Biochemist: How does a small protein grip a site that mixes greasy side chains, charged groups and a strand's hydrogen-bonding backbone? That is the problem posed by this nucleoside phosphorylase domain-containing protein from Actinomycetes, and we start from a 63-residue minibinder.

Target: MGGLRAQYGPGTLLVPDQMVDRTKARAQTYFDGLPLPDGSVPNVVHVSLADPYCPVGRKAALAAARGRDWEPVDGGTLVVVEGPRFSTRAESLWHQAQGWSVVGMTGHPEAALARELELCYTSLTLVTDLDAGAETGQGVSHEDVLKVFASNVDRLRDVLFDAVAALPANDARDCLCTTALGGMDPGFELP

Starting binder: RPIYPYKYRDPEDKGVVAVLRVFKDDDGDFAVDAVILQAKRPKKALEWLRERSNGYLLPLLEF

Modelled complex:
């Protein structure tokens, strides 16, 4: 993921709590009249995305990172762009001006779709480079991205396993994700 | 194209899929994010998410 702020440089671990969709052609919802994989046709249901990530999962991820002596950034906005092109400098500066934290090409529509299925979805972001290099004007050396990745992949894996170990049993889930439909009938059986 | 890079074992049947996603940019570099998904039927849930989010973007690498 690209860092959008100078303090979110390479090696930063961030647990986002918000997302902005700046994609163009991606699916947005299950509730668009297209059949589900089981052939059922959905009803129309309006689902809140005010807090798109699972708060229980985020708490587990933050605690796991801290337990590994890897202080995470708690919260921040991920902006998801279509790609595969990178942002222009002007686009990157515009994202930075909004106070957004990281930019990537993944996480949408998965977080939104997961919410509509009443699933718990949590994201952790490893910052590998600063976006566009706008704050330095020099451009960022991409050769260091492999070093950031190689130095942090095992730590990130360990954090993931510890976070999962801290999650509740499935039948003990009581977060906002489990009631995202508000009792409305989606027209299909949830997976 | 996301790849599921870890064989997370779920011994307590929490219904968890943990994914570490890695992709290459034009210079062959990698960007990493990680996802924790919890569901009653995590394999089915992941299949449904992938079917509807079939936008691909970048390959994931298996570790």
């Amino acid at each position: 993921m690209g860092g959008l702020r100078a303090q979110y440089g390479p090696g930063t671990l961030l647990v986002p709590d918000q997302m902005v969709d700046r994609t163009k052609a991606r699916a947005q919802t299950y509730f668009d009249g297209l059949p589900l994989p089981d052939g059922s046709v959905p009803n129309v249901v309006h689902v809140s995305l005010a807090d798109p990530y699972c708060p229980v999962g985020r708490k587990a991820a933050l605690a796991a990172a801290r337990g590994r002596d890897w202080e995470p950034v708690d919260g921040g906005t991920l902006v998801v762009v279509e790609g595969p092109r990178f942002s222009t400098r002007a686009e990157s500066l515009w994202h930075q001006a909004q106070g957004w934290s990281v930019v990537g090409m993944t996480g949408h529509p998965e977080a939104a779709l997961a919410r509509e299925l009443e699933l718990c979805y949590t994201s952790l972001t490893l910052v590998t480079d600063l976006d566009a290099g706008a704050e330095t004007g020099q451009g960022v050396s991409h050769e260091d991205v492999l070093k950031v990745f190689a130095s942090n992949v095992d730590r990130l894996r360990d954090v993931l396993f510890d976070a999962v170990a801290a999650l509740p049993a499935n039948d003990a889930r009581d977060c906002l994700c489990t009631t995202a439909l508000g009792g409305m009938d989606p027209g299909f059986e949830l997976p | 194209r996301p790849i599921y890079p870890y064989k997370y074992r779920d011994p307590e049947d929490k219904g968890v899929v943990a994914v570490l996603r890695v992709f290459k940019d034009d210079d062959g570099d990698f960007a990493v994010d990680a996802v924790i998904l919890q569901a009653k039927r995590p394999k089915k849930a992941l299949e449904w998410l992938r079917e509807r989010s079939n936008g691909y973007l970048l390959p994931l690498l298996e570790f």

Structural biologist: All the structures and outcomes we discuss are computed, and none is confirmed by experiment. The binder pairs its third strand with a target strand and rests its helix on a neighboring surface. The best design so far serves as the template for each variant.

Biochemist: What does A31V do? That third-strand alanine only grazes the target's T128.

Structural biologist: Predicted binding is essentially unchanged, so the template stays. Valine just brushes the target's M1, suggesting that its extra carbons find little to cover.

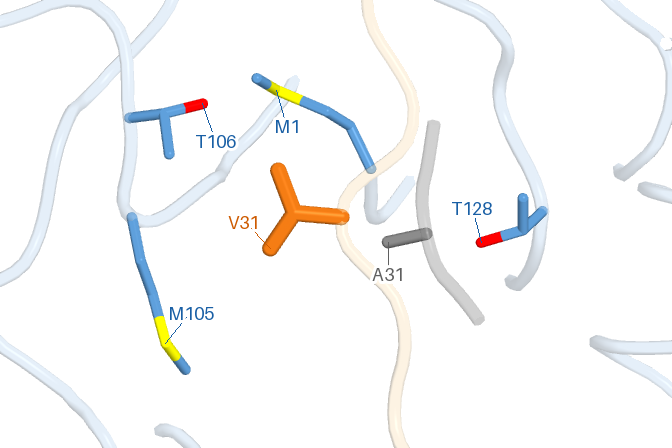
A31V near target M1, M105, T106 and T128, with the old side chain gray, the new one orange and target residues blue. Here and below, any dashes link polar atoms that lie close in one sampled model; a bond that most other predictions lack is treated as absent in the text.

Biochemist: And Y8P, where the first-strand tyrosine lies against the target's F161 and V164?

Structural biologist: It performs about the same in silico and is not kept. Proline makes no lasting target contact, so the ring seems dispensable, though new packing by binder L20 and L57 may compensate.

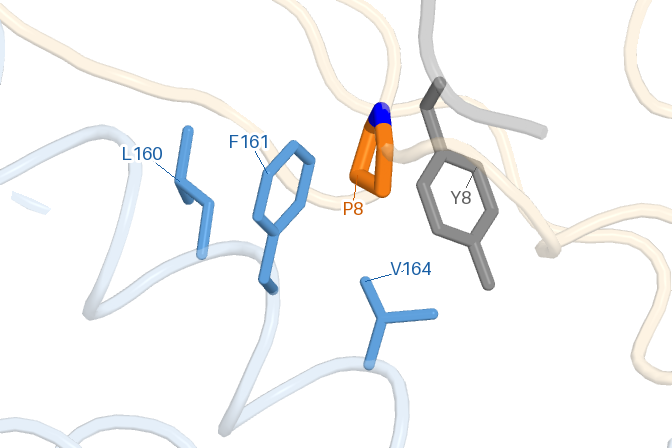
Y8P with target L160, F161 and V164.

Biochemist: S53D alters a loop serine that sits against the target's P109. How does it fare?

Structural biologist: This variant is a better predicted binder and becomes the template. Aspartate hydrogen bonds to the target's Y30, plausibly anchoring the loop. Contacts also shift elsewhere, with binder L20 reaching target V153 and binder D33 reaching target T125, so the benefit may extend beyond that bond.

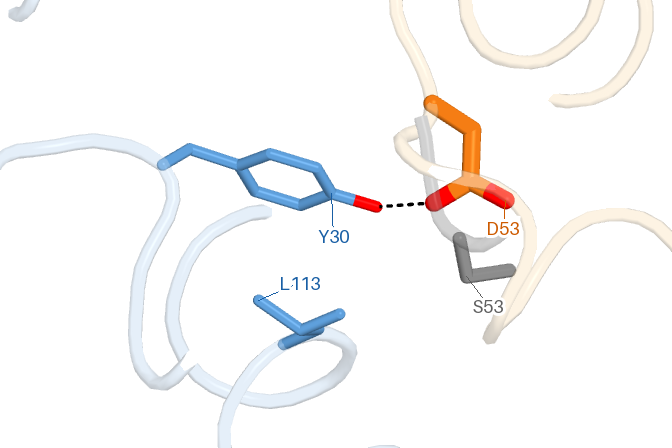
S53D with target Y30 and L113.

Biochemist: What about Y6D? This first-strand tyrosine leans on the target's R157.

Structural biologist: It underperforms in silico. Aspartate could in principle pair with arginine, but here it merely skims target F161, and binder L20 loses target V153 and R157. The tyrosine's broad surface probably matters more than a complementary charge.

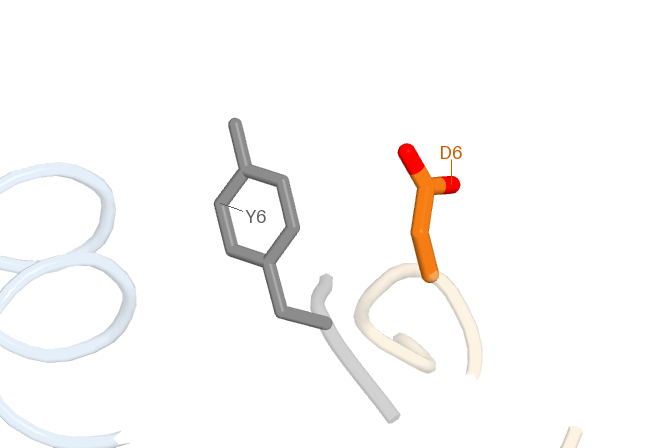
Y6D, with no target residue near enough to be drawn.

Biochemist: D53M puts methionine in place of the aspartate bonded to target Y30. What follows?

Structural biologist: The result is a poorer predicted binder. Methionine rests on the target's P109 and E110, but that packing apparently cannot replace the hydrogen bond. The binder's contacts with target V153 through L20, and with T125, also disappear.

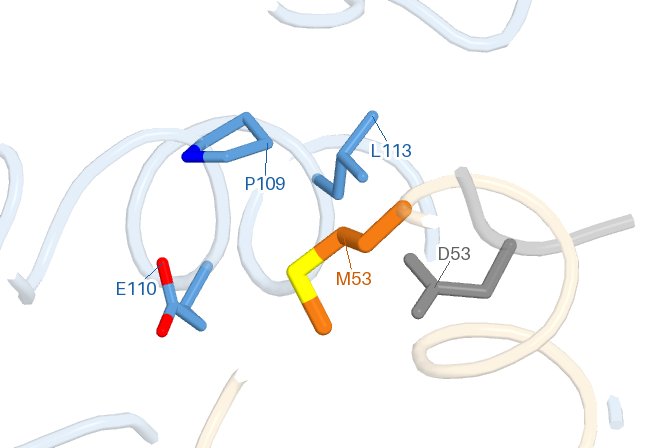
D53M with target P109, E110 and L113.

Biochemist: And D13E? The backbone of that loop aspartate bonds to the backbone of target N170.

Structural biologist: The template outperforms it in silico. Glutamate keeps the charge but loses the bond and hardly reaches N170. Perhaps the shorter side chain supports the loop shape that presents the backbone.

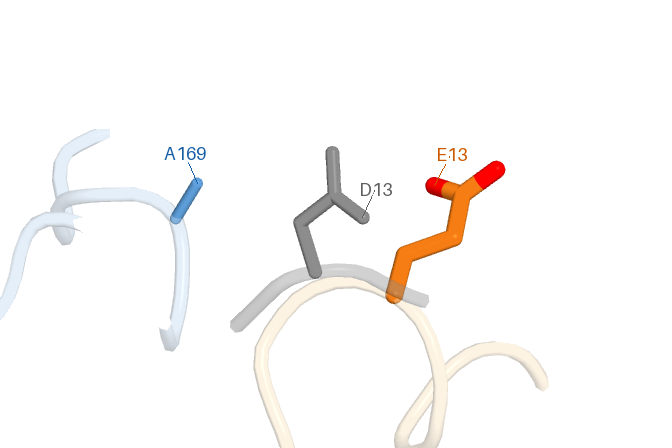
D13E beside target A169.

Biochemist: What if D53A trims the side chain bonded to target Y30 down to a methyl?

Structural biologist: That gives a poorer predicted binder. Alanine touches the target's P109, as serine did, and has no side-chain group to bond with Y30. Since small and large replacements both lose, excess bulk is unlikely to be the explanation.

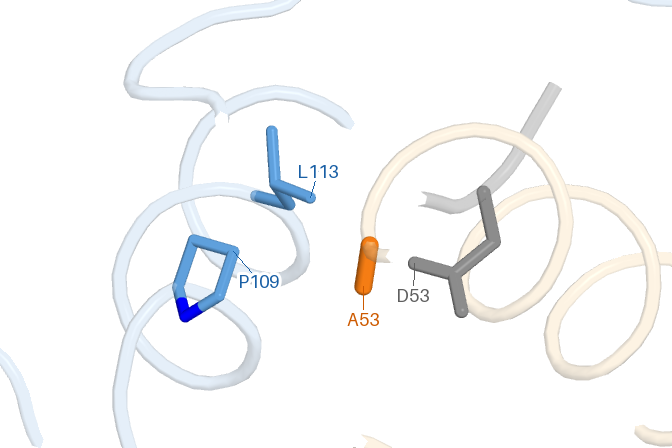
D53A with target P109 and L113.

Biochemist: V22A shortens a second-strand valine that meets the target's F149. What happens?

Structural biologist: There is no clear difference in silico, and valine stays. Alanine still reaches F149, which may be enough, although a few contacts elsewhere drop away.

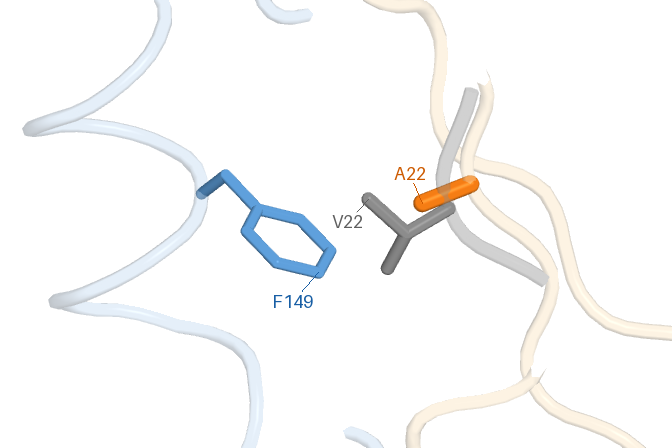
V22A with target F149.

Biochemist: How about K40Y? This loop lysine lies along target T178, and its backbone bonds to target N170.

Structural biologist: The variant underperforms in silico. Tyrosine sits against N170 and bonds to its backbone, but leaves T178. A flexible, charged chain may suit this polar corner better than a rigid ring.

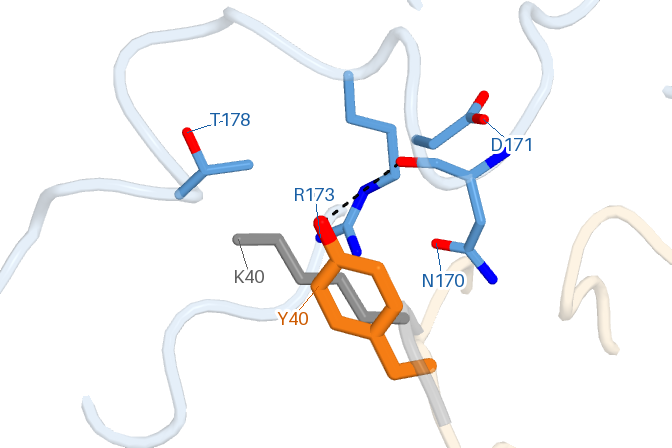
K40Y with target N170, D171, R173 and T178.

Biochemist: D53Q exchanges the partner of target Y30 for a longer, neutral amide. How does that compare?

Structural biologist: It is a poorer predicted binder. Glutamine can form hydrogen bonds, yet it settles on target P109 and E110 like methionine and misses Y30. Polarity alone seems insufficient, and aspartate's length, charge or both probably count.

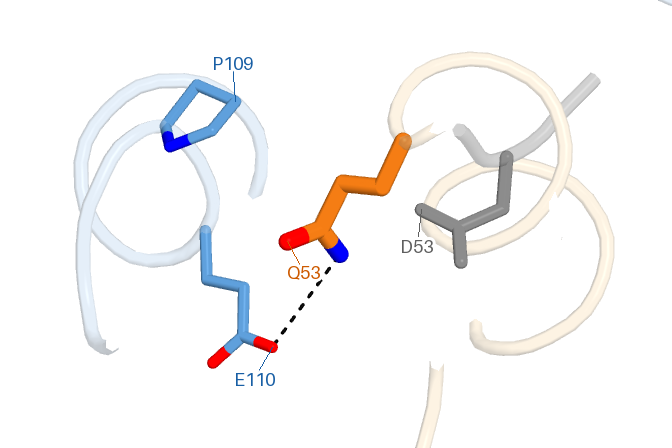
D53Q with target P109 and E110.

Biochemist: What of V32A? This third-strand valine pairs backbones with target L126 and nestles against L126, F149 and V153.

Structural biologist: It outperforms the template in silico and takes its place, carrying S53D along. Alanine keeps the backbone pairing and the packing with L126 and F149, while giving up V153. Lost contact does not explain a gain, though a smaller side chain might let the strand seat more comfortably.

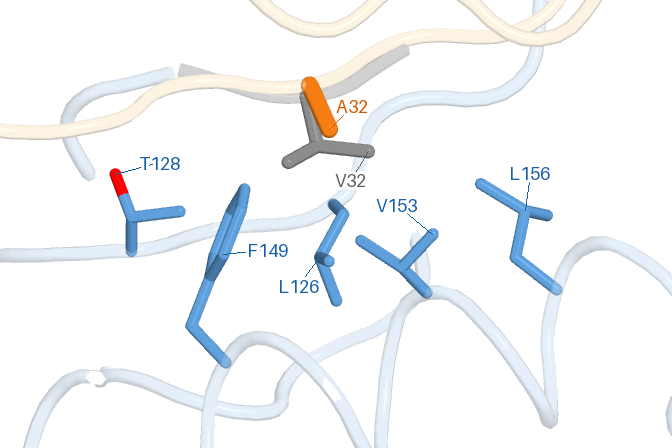
V32A with target L126, T128, F149, V153 and L156.

Biochemist: Farther along that strand, L37 rests on the target's Y121. What does L37F do?

Structural biologist: It makes a poorer predicted binder. Phenylalanine still meets Y121, but neighboring contacts rearrange: binder I36 trades target L124 for V164, and binder K40 leaves target T178. The larger ring may nudge the strand out of position.

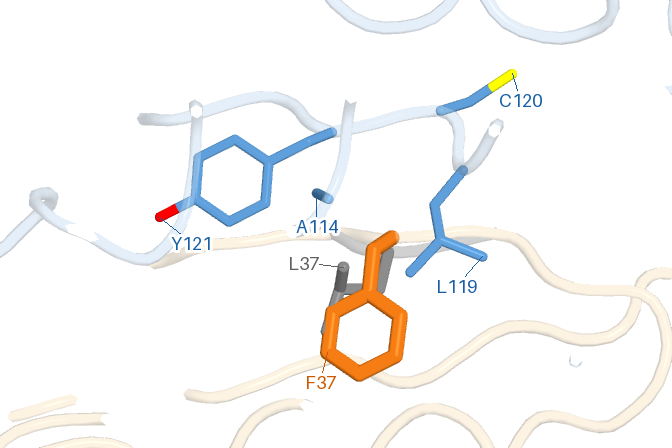
L37F with target A114, L119, C120 and Y121.

Biochemist: In this template, binder Y6 covers target R157 and L160. What comes of Y6H?

Structural biologist: The change underperforms in silico. Histidine makes only glancing contact with R157 and none with L160. Together with the aspartate result, this suggests that the position needs a large side chain to span the gap, and a smaller, more polar ring falls short.

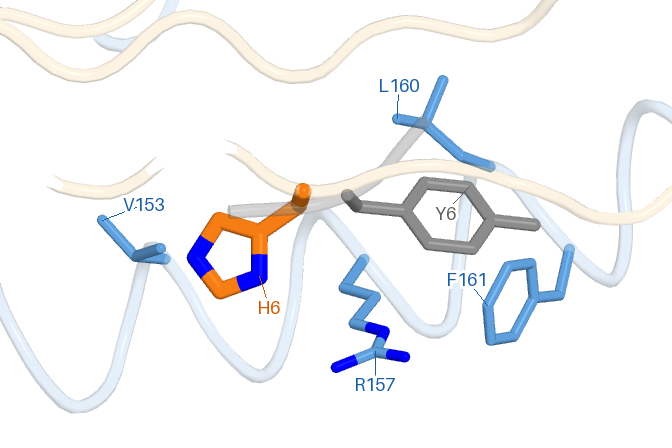
Y6H with target V153, R157, L160 and F161.

Biochemist: And K14R? That loop lysine touches target L167 and bonds to the backbones of target V164, A165 and L167.

Structural biologist: Arginine yields a poorer predicted binder. It holds on to A165 and L167 but loses the bond to V164. Lysine's compact ammonium group probably fits the cluster of carbonyls at this helix end better than a flat guanidinium does.

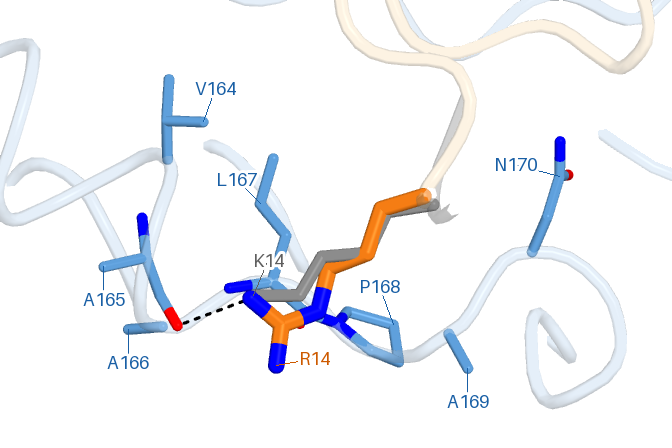
K14R with target V164, A165, L167 and N170.

Biochemist: F30L concerns a third-strand phenylalanine that contacts target L146 and F149, with a backbone bond to target T128. How does it do?

Structural biologist: In silico, it underperforms. Leucine preserves the T128 bond and the F149 contact but no longer reaches L146. Being hydrophobic is apparently not enough without the ring's reach.

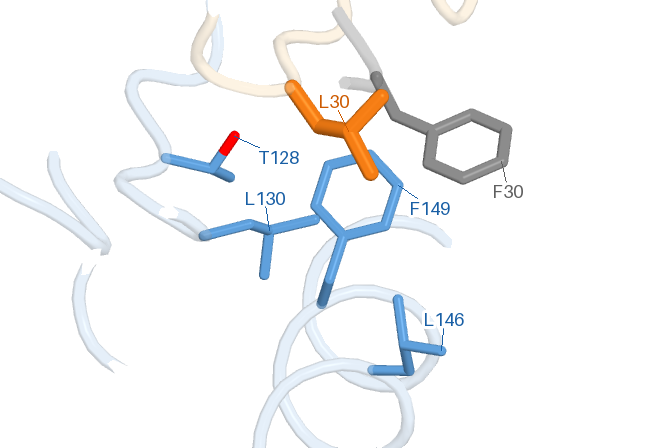
F30L with target T128, L130, L146 and F149.

Biochemist: What about R21N, where the second-strand arginine forms a salt bridge with target E110?

Structural biologist: This is a poorer predicted binder. Short, neutral asparagine finds no stable partner on the target, and binder A32 also loses its backbone pairing with target L126. The salt bridge may help hold the sheet in place.

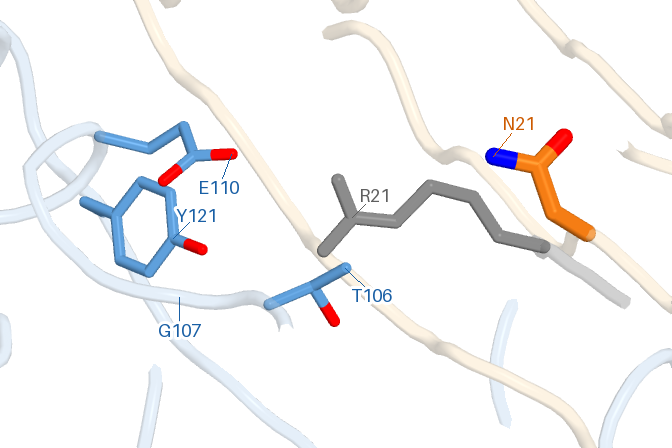
R21N with target T106, G107, E110 and Y121.

Biochemist: Which design comes out best overall?

Structural biologist: The one carrying V32A+S53D. It is a far better predicted binder than the start, and its interface is modelled with confidence.

Final binder: RPIYPYKYRDPEDKGVVAVLRVFKDDDGDFAADAVILQAKRPKKALEWLRERDNGYLLPLLEF

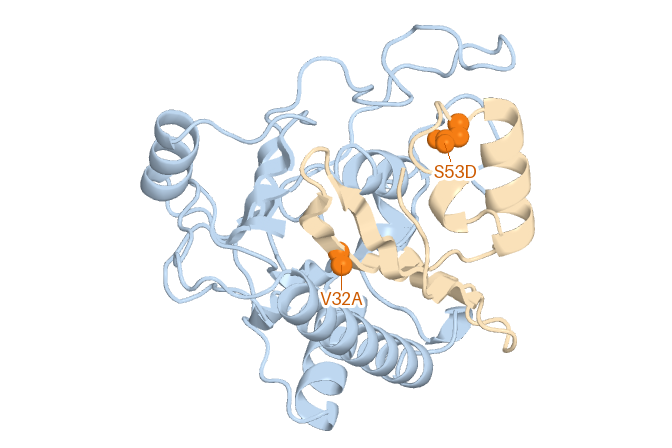
The final complex, with the target pale blue, the binder pale orange and the side chains that differ from the start as orange spheres.

Biochemist: So what does this target want from a binder?

Structural biologist: The predictions favor a strand whose backbone, through binder A32, A34, I36 and Q38, pairs with target L126, L124, T122 and C120. Along it, modest side chains do better, with alanine over valine at 32 and leucine over phenylalanine at 37. Large aromatics belong at binder 6, over target R157 and L160, and at binder 30, over target L146 and F149. Binder L20 and W48 add further packing, though no variant tests them.

The favored polar groups are specific: binder D53 for target Y30, binder R21 for target E110, and binder K14 for the backbone around target V164. The binder's D13 and K40 are also worth keeping near target N170. Positions 8, 22 and 31 tolerate the changes tried. Avoid shrinking the aromatics at 6 and 30, adding bulk at 32 or 37, or assuming that a similar charge or polarity makes an equivalent partner.